# Mutating a nanobody against prephenate dehydrogenase

The target was prephenate dehydrogenase from Alteromonadaceae, possibly a single domain of the enzyme. Its site was a helical surface with exposed hydrophobic side chains among charged and polar ones.

Target sequence: MNQVIDSLKQNLQLLYRKALDADARLDQLSAQGKGKFQQIFPAHAGFGTDNTRFSPYVAEVAEQVLQIEQAIDTPEPELIADTVKKMELLFSTLANFSASLKS

Starting nanobody (VHH, 118 residues): QVQLQESGGGLVQAGGSLRLSCAASGTIVSINIMGWYRQAPGKEREFVATILWDGSTDYADSVKGRFTISRDNAKNTVYLQMNSLKPEDTAVYYCAVKEIRKDGRVYWGQGTQVTVSS

Here is the predicted structure of the unmutated complex.
Amino acid sequence: MNQVIDSLKQNLQLLYRKALDADARLDQLSAQGKGKFQQIFPAHAGFGTDNTRFSPYVAEVAEQVLQIEQAIDTPEPELIADTVKKMELLFSTLANFSASLKS
Amino acid sequence: QVQLQESGGGLVQAGGSLRLSCAASGTIVSINIMGWYRQAPGKEREFVATILWDGSTDYADSVKGRFTISRDNAKNTVYLQMNSLKPEDTAVYYCAVKEIRKDGRVYWGQGTQVTVSS
Repeated sequence: MNQVIDSLKQNLQLLYRKALDADARLDQLSAQGKGKFQQIFPAHAGFGTDNTRFSPYVAEVAEQVLQIEQAIDTPEPELIADTVKKMELLFSTLANFSASLKS
Repeated sequence: QVQLQESGGGLVQAGGSLRLSCAASGTIVSINIMGWYRQAPGKEREFVATILWDGSTDYADSVKGRFTISRDNAKNTVYLQMNSLKPEDTAVYYCAVKEIRKDGRVYWGQGTQVTVSS
């Protein structure tokens, strides 16, 4: 369990900085009038957050990592699986966003 | 709202040390991520270090072994101890605080100048 929690926290730190960088680029594009203000993920993607920036989605995942860490007993396996799924969605979407800026 | 105030910047010779502080005022959720970024003239802002609410740290490769991030949760303050400073460390250093809650925000400080002379 401690290895799982440590891995989630390492990924969270990476997600946090990637999201800050991406959001700064989105702010820059918005200030230039070049960005469309669409939600990062549709409502059915499983996030409770609805936002045009990445950081609020990372905050939602961070709350789940905290719940896993603070569980008195073994955390619900579904919570761990959902957290990993959301992290994978964020990583892939951040990578696609970064790639789109090169073109 | 949260306001961040950096201090501890200045001019220092190569090989020297500086300690940056960033005190957060206002109401902050106790579970948060704190970090340091820097921006040199003509360059993009770059990651330096982060520290989680439990003290877990991460560093950019360029500063590992020379810089140490720490925090004092009672004072809502994050520190950056910078040793073995190089001219390429010259930049404006910004602190950032991310609240860990649904719809949590990121707050940035105004920056403090660090200048390392050769």

Numbering is sequential along each chain, without an antibody scheme. All structures and binding effects here, however plausible, were computed and not measured.

At the start, the binder's CDR2 lay against target Lys9, Leu12, Gln13 and Arg17, while CDR3 reached Tyr16, Ala59, Ala62 and Glu63. Framework residues covered target Leu20. Each mutant was made from the reference, meaning the best design so far, and compared with it.

## L52F + K98L

Relative to the starting design, L52F + K98L was predicted to bind better. In CDR2, Phe52 kept leucine's contact with target Gln13 and traded Lys9 for Leu12. In CDR3, Leu98 still met target Tyr16 and Ala59 but left Ser55, and binder Lys102 lost a backbone hydrogen bond to target Glu63. A larger nonpolar surface at 52 or the removal of a charge at 98 may have helped. Both mutations entered the reference.

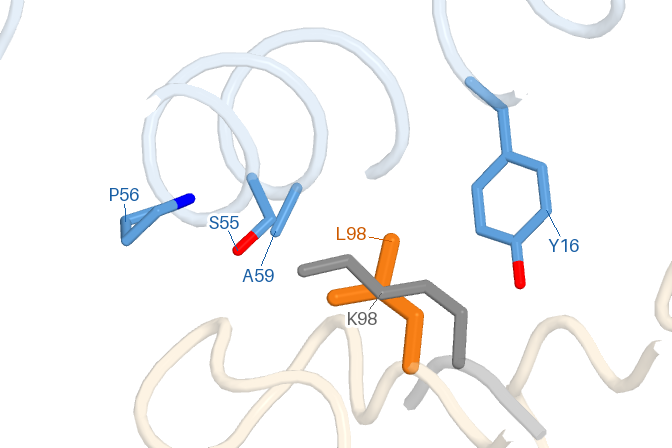
K98L beside target Tyr16, Ser55, Pro56 and Ala59, with the old side chain gray, the new one orange and the target's residues blue. The close-ups each come from a single predicted structure, whose polar contacts are dashed; the discussion ignores those that don't recur across predictions.

## Y59I + R101K

Y59I + R101K left the nanobody an equally good binder in the prediction. In CDR2, Tyr59 had only grazed target Arg17, and in CDR3, Arg101 had brushed Glu63, Leu66 and Gln70. Neither replacement held a steady contact, so there was probably little to lose. The reference stood.

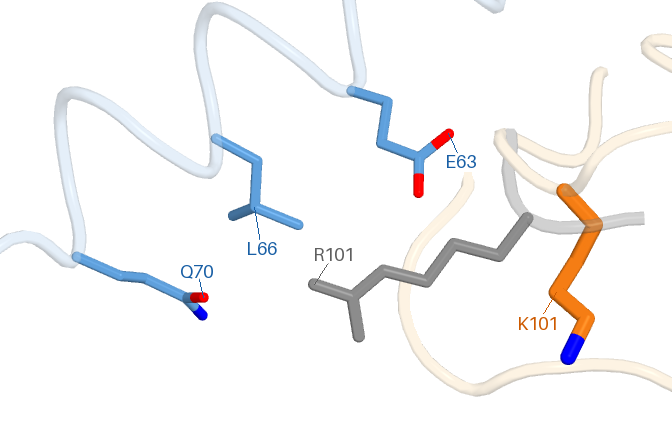
R101K with target Glu63, Leu66 and Gln70.

## F52A

The F52A mutant was classed as reducing predicted affinity. Phenylalanine had rested against target Leu12 and Gln13, whereas alanine hardly reached Gln13. A methyl group was apparently too small to cover this part of the helix, and Phe52 stayed.

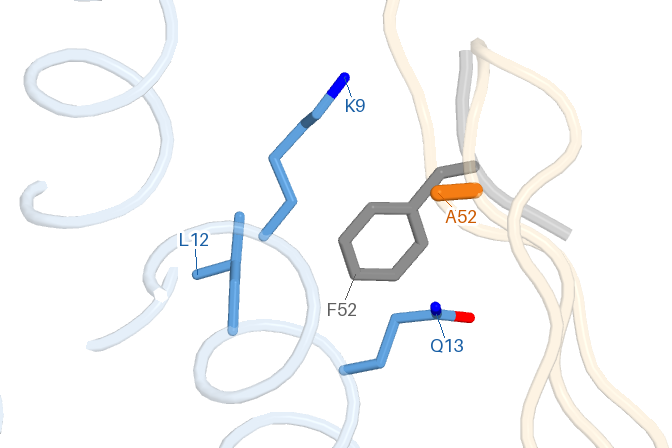
F52A with target Lys9, Leu12 and Gln13.

## A96S

Compared with the reference, A96S was expected to bind about the same. At the base of CDR3, serine turned a faint contact with target Tyr16 into a hydrogen bond. That bond may only have repaid the cost of taking the hydroxyl out of water. The mutation was not kept.

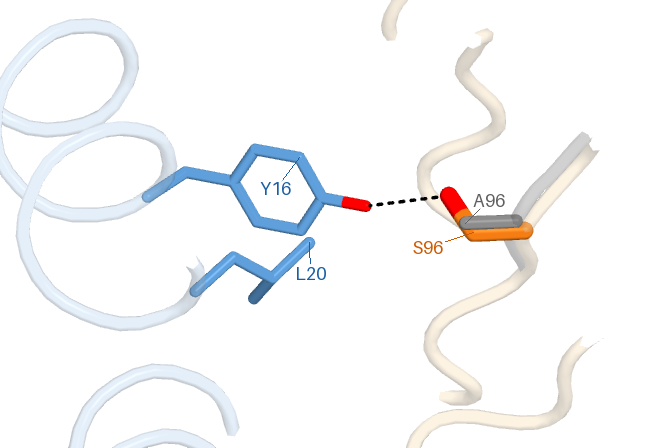
A96S with target Tyr16 and Leu20.

## F52H + R105T

F52H + R105T made the nanobody a much weaker predicted binder. The mutant could not be placed reliably on the target, so its contacts were unknown. Phe52 had covered target Leu12 and Gln13, while Arg105 in CDR3 had no lasting contact. Polar histidine may have suited Leu12 poorly, but an effect of Thr105 on the loop could not be excluded. Both were discarded.

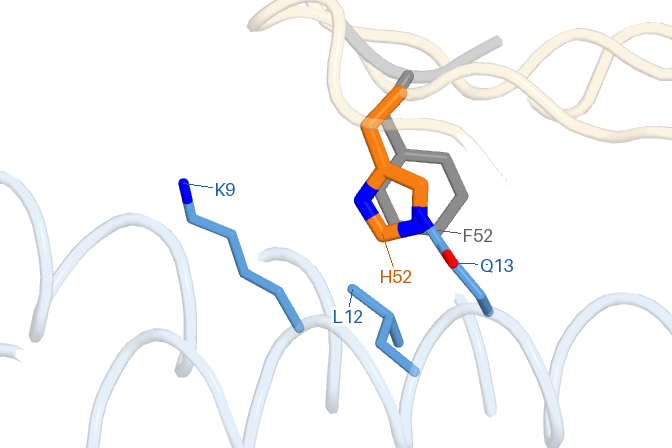
F52H with target Lys9, Leu12 and Gln13.

## D103N

D103N fell in the affinity-enhancing class, as modelled. In CDR3, aspartate had only skimmed target Pro56. Asparagine lay against target Thr49, made a backbone hydrogen bond to it, and hydrogen-bonded to Asn51. Binder Lys102 reached target Gly48 and regained its bond to Glu63, although binder Val106 left target Leu20. Losing a negative charge may have let the loop settle near the target's acidic Asp50. This mutant became the reference.

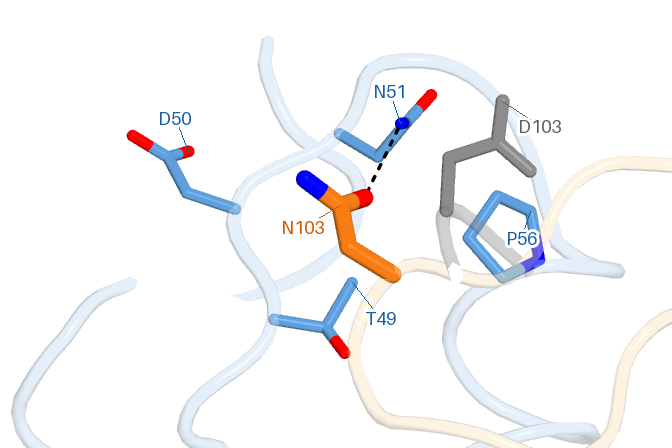
D103N with target Thr49, Asp50, Asn51 and Pro56, the old binder laid onto the new pose.

## Y59R

Against the new reference, Y59R was predicted to bind about the same. Tyrosine's marginal contact with target Arg17 disappeared, and arginine found no steady partner. As with isoleucine, binder position 59 seemed to lie outside the working interface. Tyr59 remained.

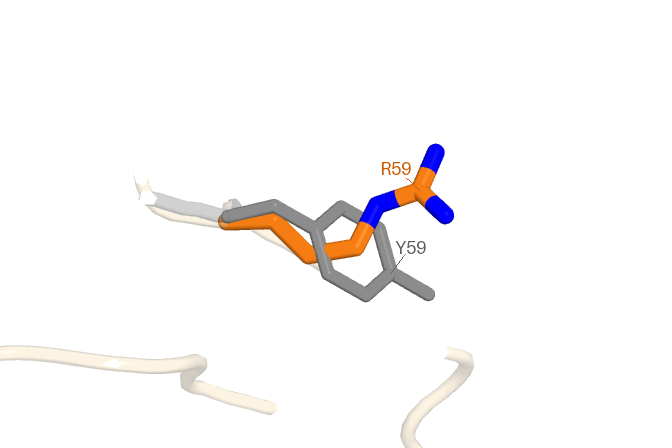
Y59R, with no target residue near enough to be drawn.

## T50Y + R101V

T50Y + R101V left a far weaker binder in the prediction, and no dependable complex emerged. In CDR2, Thr50 had sat against target Tyr16, while Arg101 had only light contacts around Pro56, Ala59, Glu60 and Glu63. A bulky tyrosine may have crowded Tyr16, or branched valine may have disturbed CDR3. The pair could not separate these explanations and was dropped.

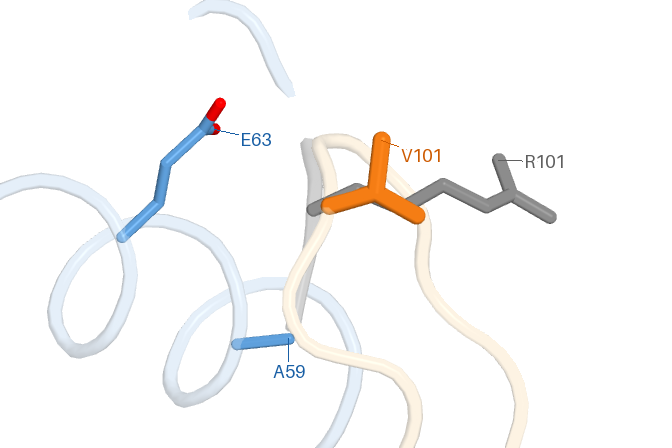
R101V with target Ala59 and Glu63.

## G104M

G104M was classed as sharply reducing predicted affinity. Glycine had lain just within reach of target Pro56 and Ala59, and methionine pressed against Ala59 and Glu60. However, binder Lys102 lost target Gly48 and its bond to Glu63, and binder Asn103 lost its backbone bond to target Thr49. The added side chain probably displaced a CDR3 turn that relied on glycine's size or flexibility. Gly104 stayed.

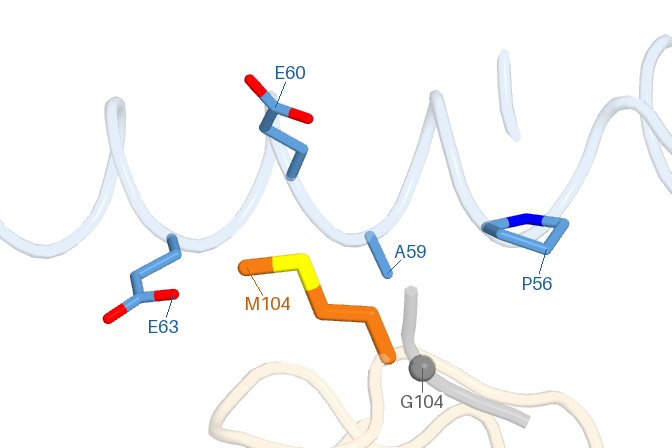
G104M with target Pro56, Ala59, Glu60 and Glu63.

## D58Y

Relative to the reference, D58Y was predicted to bind better. This CDR2 position gave up a salt bridge with target Arg17 and instead laid a ring against Lys9 and Gln13. Binder Tyr37, Phe52 and Trp53 also gained contacts with target Tyr16, Lys9 and Val65, respectively. Covering the carbon stems of long polar side chains was apparently worth more than the ion pair. Tyr58 was carried forward.

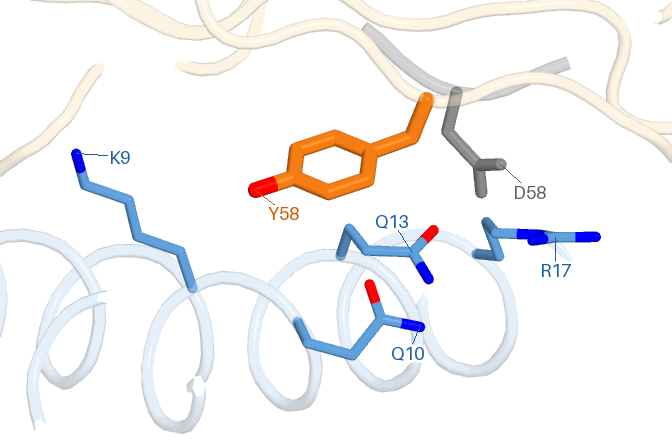
D58Y with target Lys9, Gln10, Gln13 and Arg17.

## I33R + L98F

I33R + L98F gave a much weaker predicted binder, which sat differently on the target. In CDR1, Ile33 had rested on target Tyr16, which arginine scarcely met. Leu98 had contacted target Tyr16, Ser55 and Ala59, but phenylalanine held no steady contact. A long, charged side chain beside Tyr16 could have forced the shift, though this mutant isolated neither mutation. The reference was unchanged.

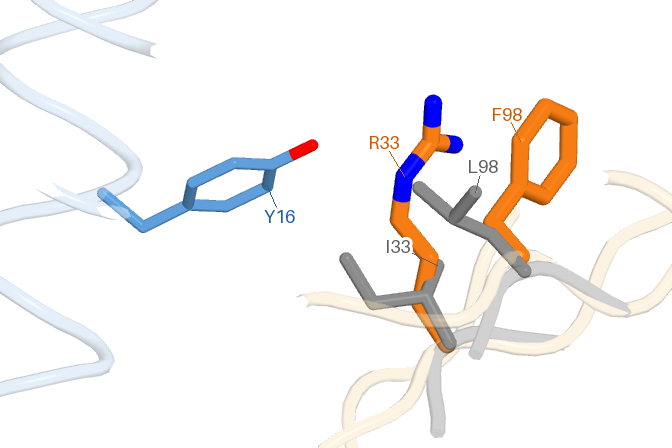
I33R + L98F with target Tyr16, the old binder laid onto the new pose.

## F52L

The F52L reversion was classed as neutral for predicted affinity. Leucine kept target Lys9 but lost Leu12 and Gln13, while binder Tyr58 moved from target Lys9 to Gln10. Position 52 thus seemed to need hydrophobic bulk more than a ring, at least alongside Tyr58. This hinted that K98L drove the first gain, although the background had since changed. Phe52 was retained.

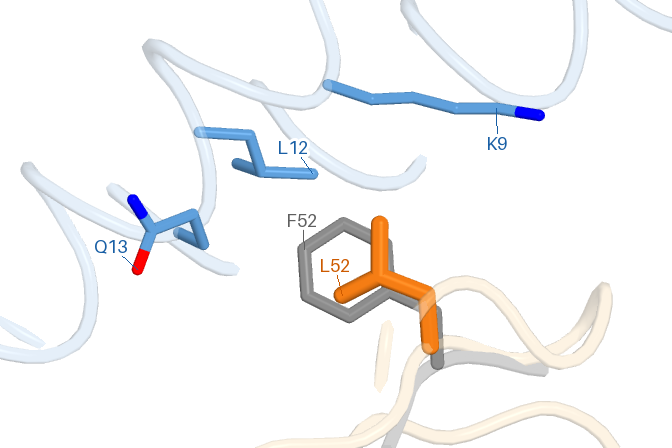
F52L with target Lys9, Leu12 and Gln13.

## I31T + L98F

Compared with the reference, I31T + L98F was expected to bind better. In CDR1, threonine gave up isoleucine's contact with target Leu66. Phe98 kept target Tyr16, Ser55 and Ala59 and extended to Leu20 and Val58. Binder Ile100 picked up target Leu66, Arg101 met Glu63, and Tyr58 added Gln10. In exchange, binder Tyr37 left target Tyr16, and Lys102 left Glu60 and Glu63.

The ring plausibly filled a hydrophobic hollow more completely, though Thr31 may have shared the credit. Since Phe98 fitted here, the earlier loss more likely came from Arg33 or that particular pairing. Both mutations entered the reference.

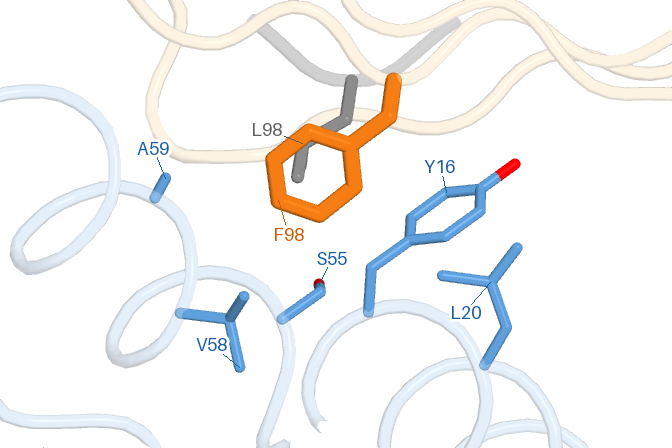
L98F with target Tyr16, Leu20, Ser55, Val58 and Ala59.

## Y58M

Y58M left the nanobody a far weaker binder in the prediction. Tyrosine had spanned target Lys9, Gln10 and Gln13, but methionine reached only Gln13. Together with the aspartate result, this suggested that a broad, flat side chain suited the surface better than a short acid or a flexible hydrophobic chain. Tyr58 stayed.

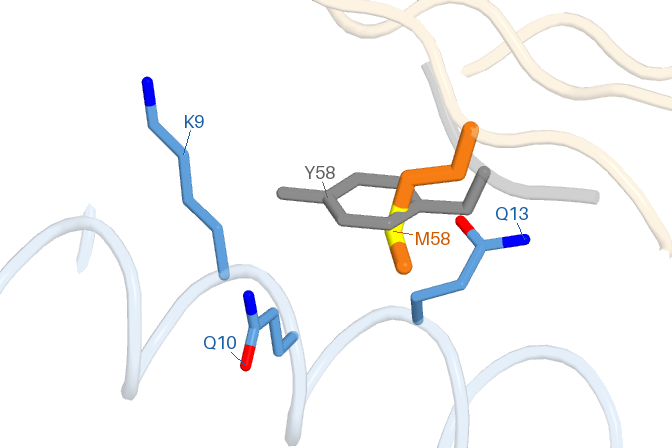
Y58M with target Lys9, Gln10 and Gln13.

## I100G

I100G was classed as greatly reducing predicted affinity. In CDR3, isoleucine had covered target Ala62, Glu63 and Leu66, whereas glycine merely brushed Ala59. Binder Phe98 also lost target Leu20. Removing the side chain probably uncovered the patch and loosened the loop, so Ile100 was kept.

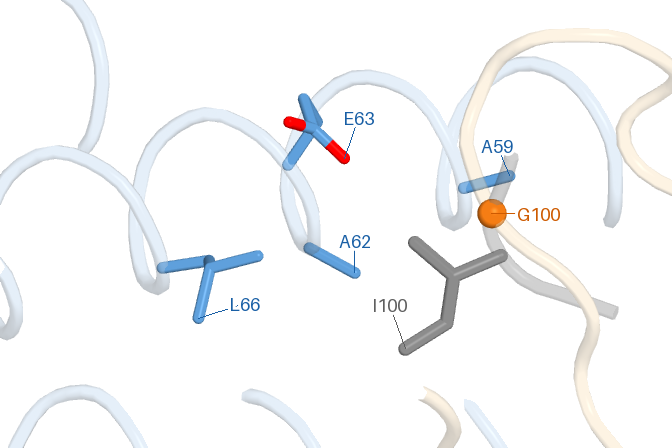
I100G with target Ala59, Ala62, Glu63 and Leu66.

## F98V + I100L

Relative to the reference, F98V + I100L was predicted to bind much worse. Valine retained only target Tyr16 from the ring's broad footprint. Leu100 lost target Leu66 and sat loosely near Tyr16, Ala62 and Glu63. Binder Arg101 gained a backbone hydrogen bond to target Glu63, but Thr50 lost Tyr16 and Gly104 lost a backbone bond to Ser55. Hydrophobicity alone seemed insufficient without the matching size and shape, though the blame could not be divided. Neither mutation was kept.

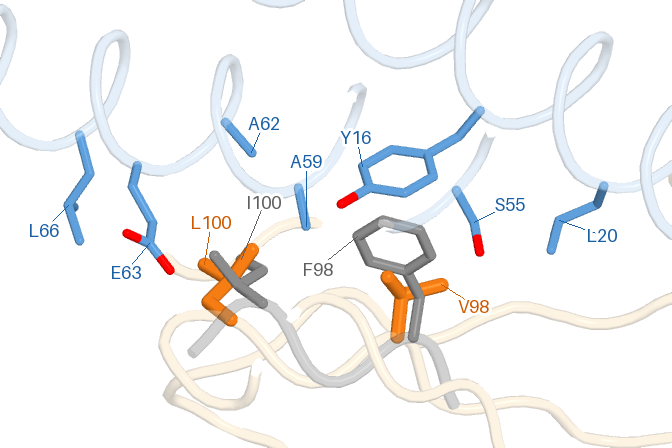
F98V + I100L with target Tyr16, Leu20, Ser55, Ala59, Ala62, Glu63 and Leu66.

## The resulting design

The best design was the reference set by I31T + L98F. It differed from the start by I31T + L52F + D58Y + K98F + D103N and was predicted to bind far better, with a confidently modelled interface.

Final sequence: QVQLQESGGGLVQAGGSLRLSCAASGTIVSTNIMGWYRQAPGKEREFVATIFWDGSTYYADSVKGRFTISRDNAKNTVYLQMNSLKPEDTAVYYCAVFEIRKNGRVYWGQGTQVTVSS

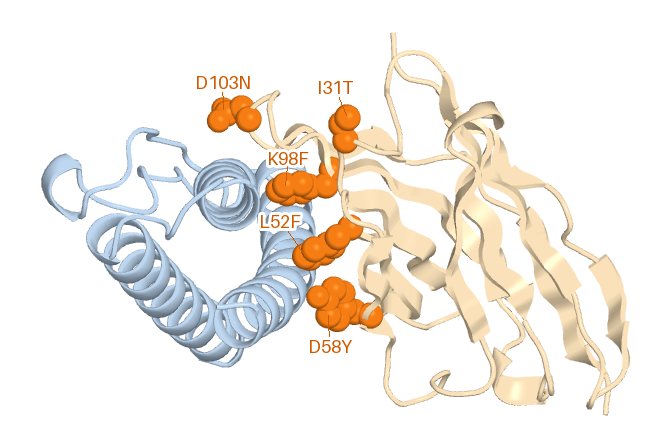
The whole final complex, with the target pale blue, the binder pale orange and the side chains that differ from the start as orange spheres.

## What the predictions favored

In CDR3, the predictions favored a large hydrophobic residue at 98, with phenylalanine spanning target Tyr16, Leu20, Val58 and Ala59, and isoleucine at 100 over Ala62, Glu63 and Leu66. They preferred glycine at 104 and neutral asparagine at 103, although Asn103's contacts did not persist in the final model.

In CDR2, they favored tyrosine at 58 across target Lys9, Gln10 and Gln13, and phenylalanine or leucine at 52. Binder Trp53 covered target Leu12, Val65 and Leu66, Asp54 paired with Lys9, and framework Tyr37 and Trp108 flanked Leu20, but none of these was varied. Changes at binder positions 59 and 96 made little difference.

The changes to avoid were alanine at 52, methionine at 58 or 104, and glycine at 100. Arginine at 33, tyrosine at 50, histidine at 52 and valine at 98 were also suspect, though each was tested only in a pair. Overall, the predictions favored well-fitted hydrophobic and aromatic side chains on the target's helices, with room for the CDR3 turn.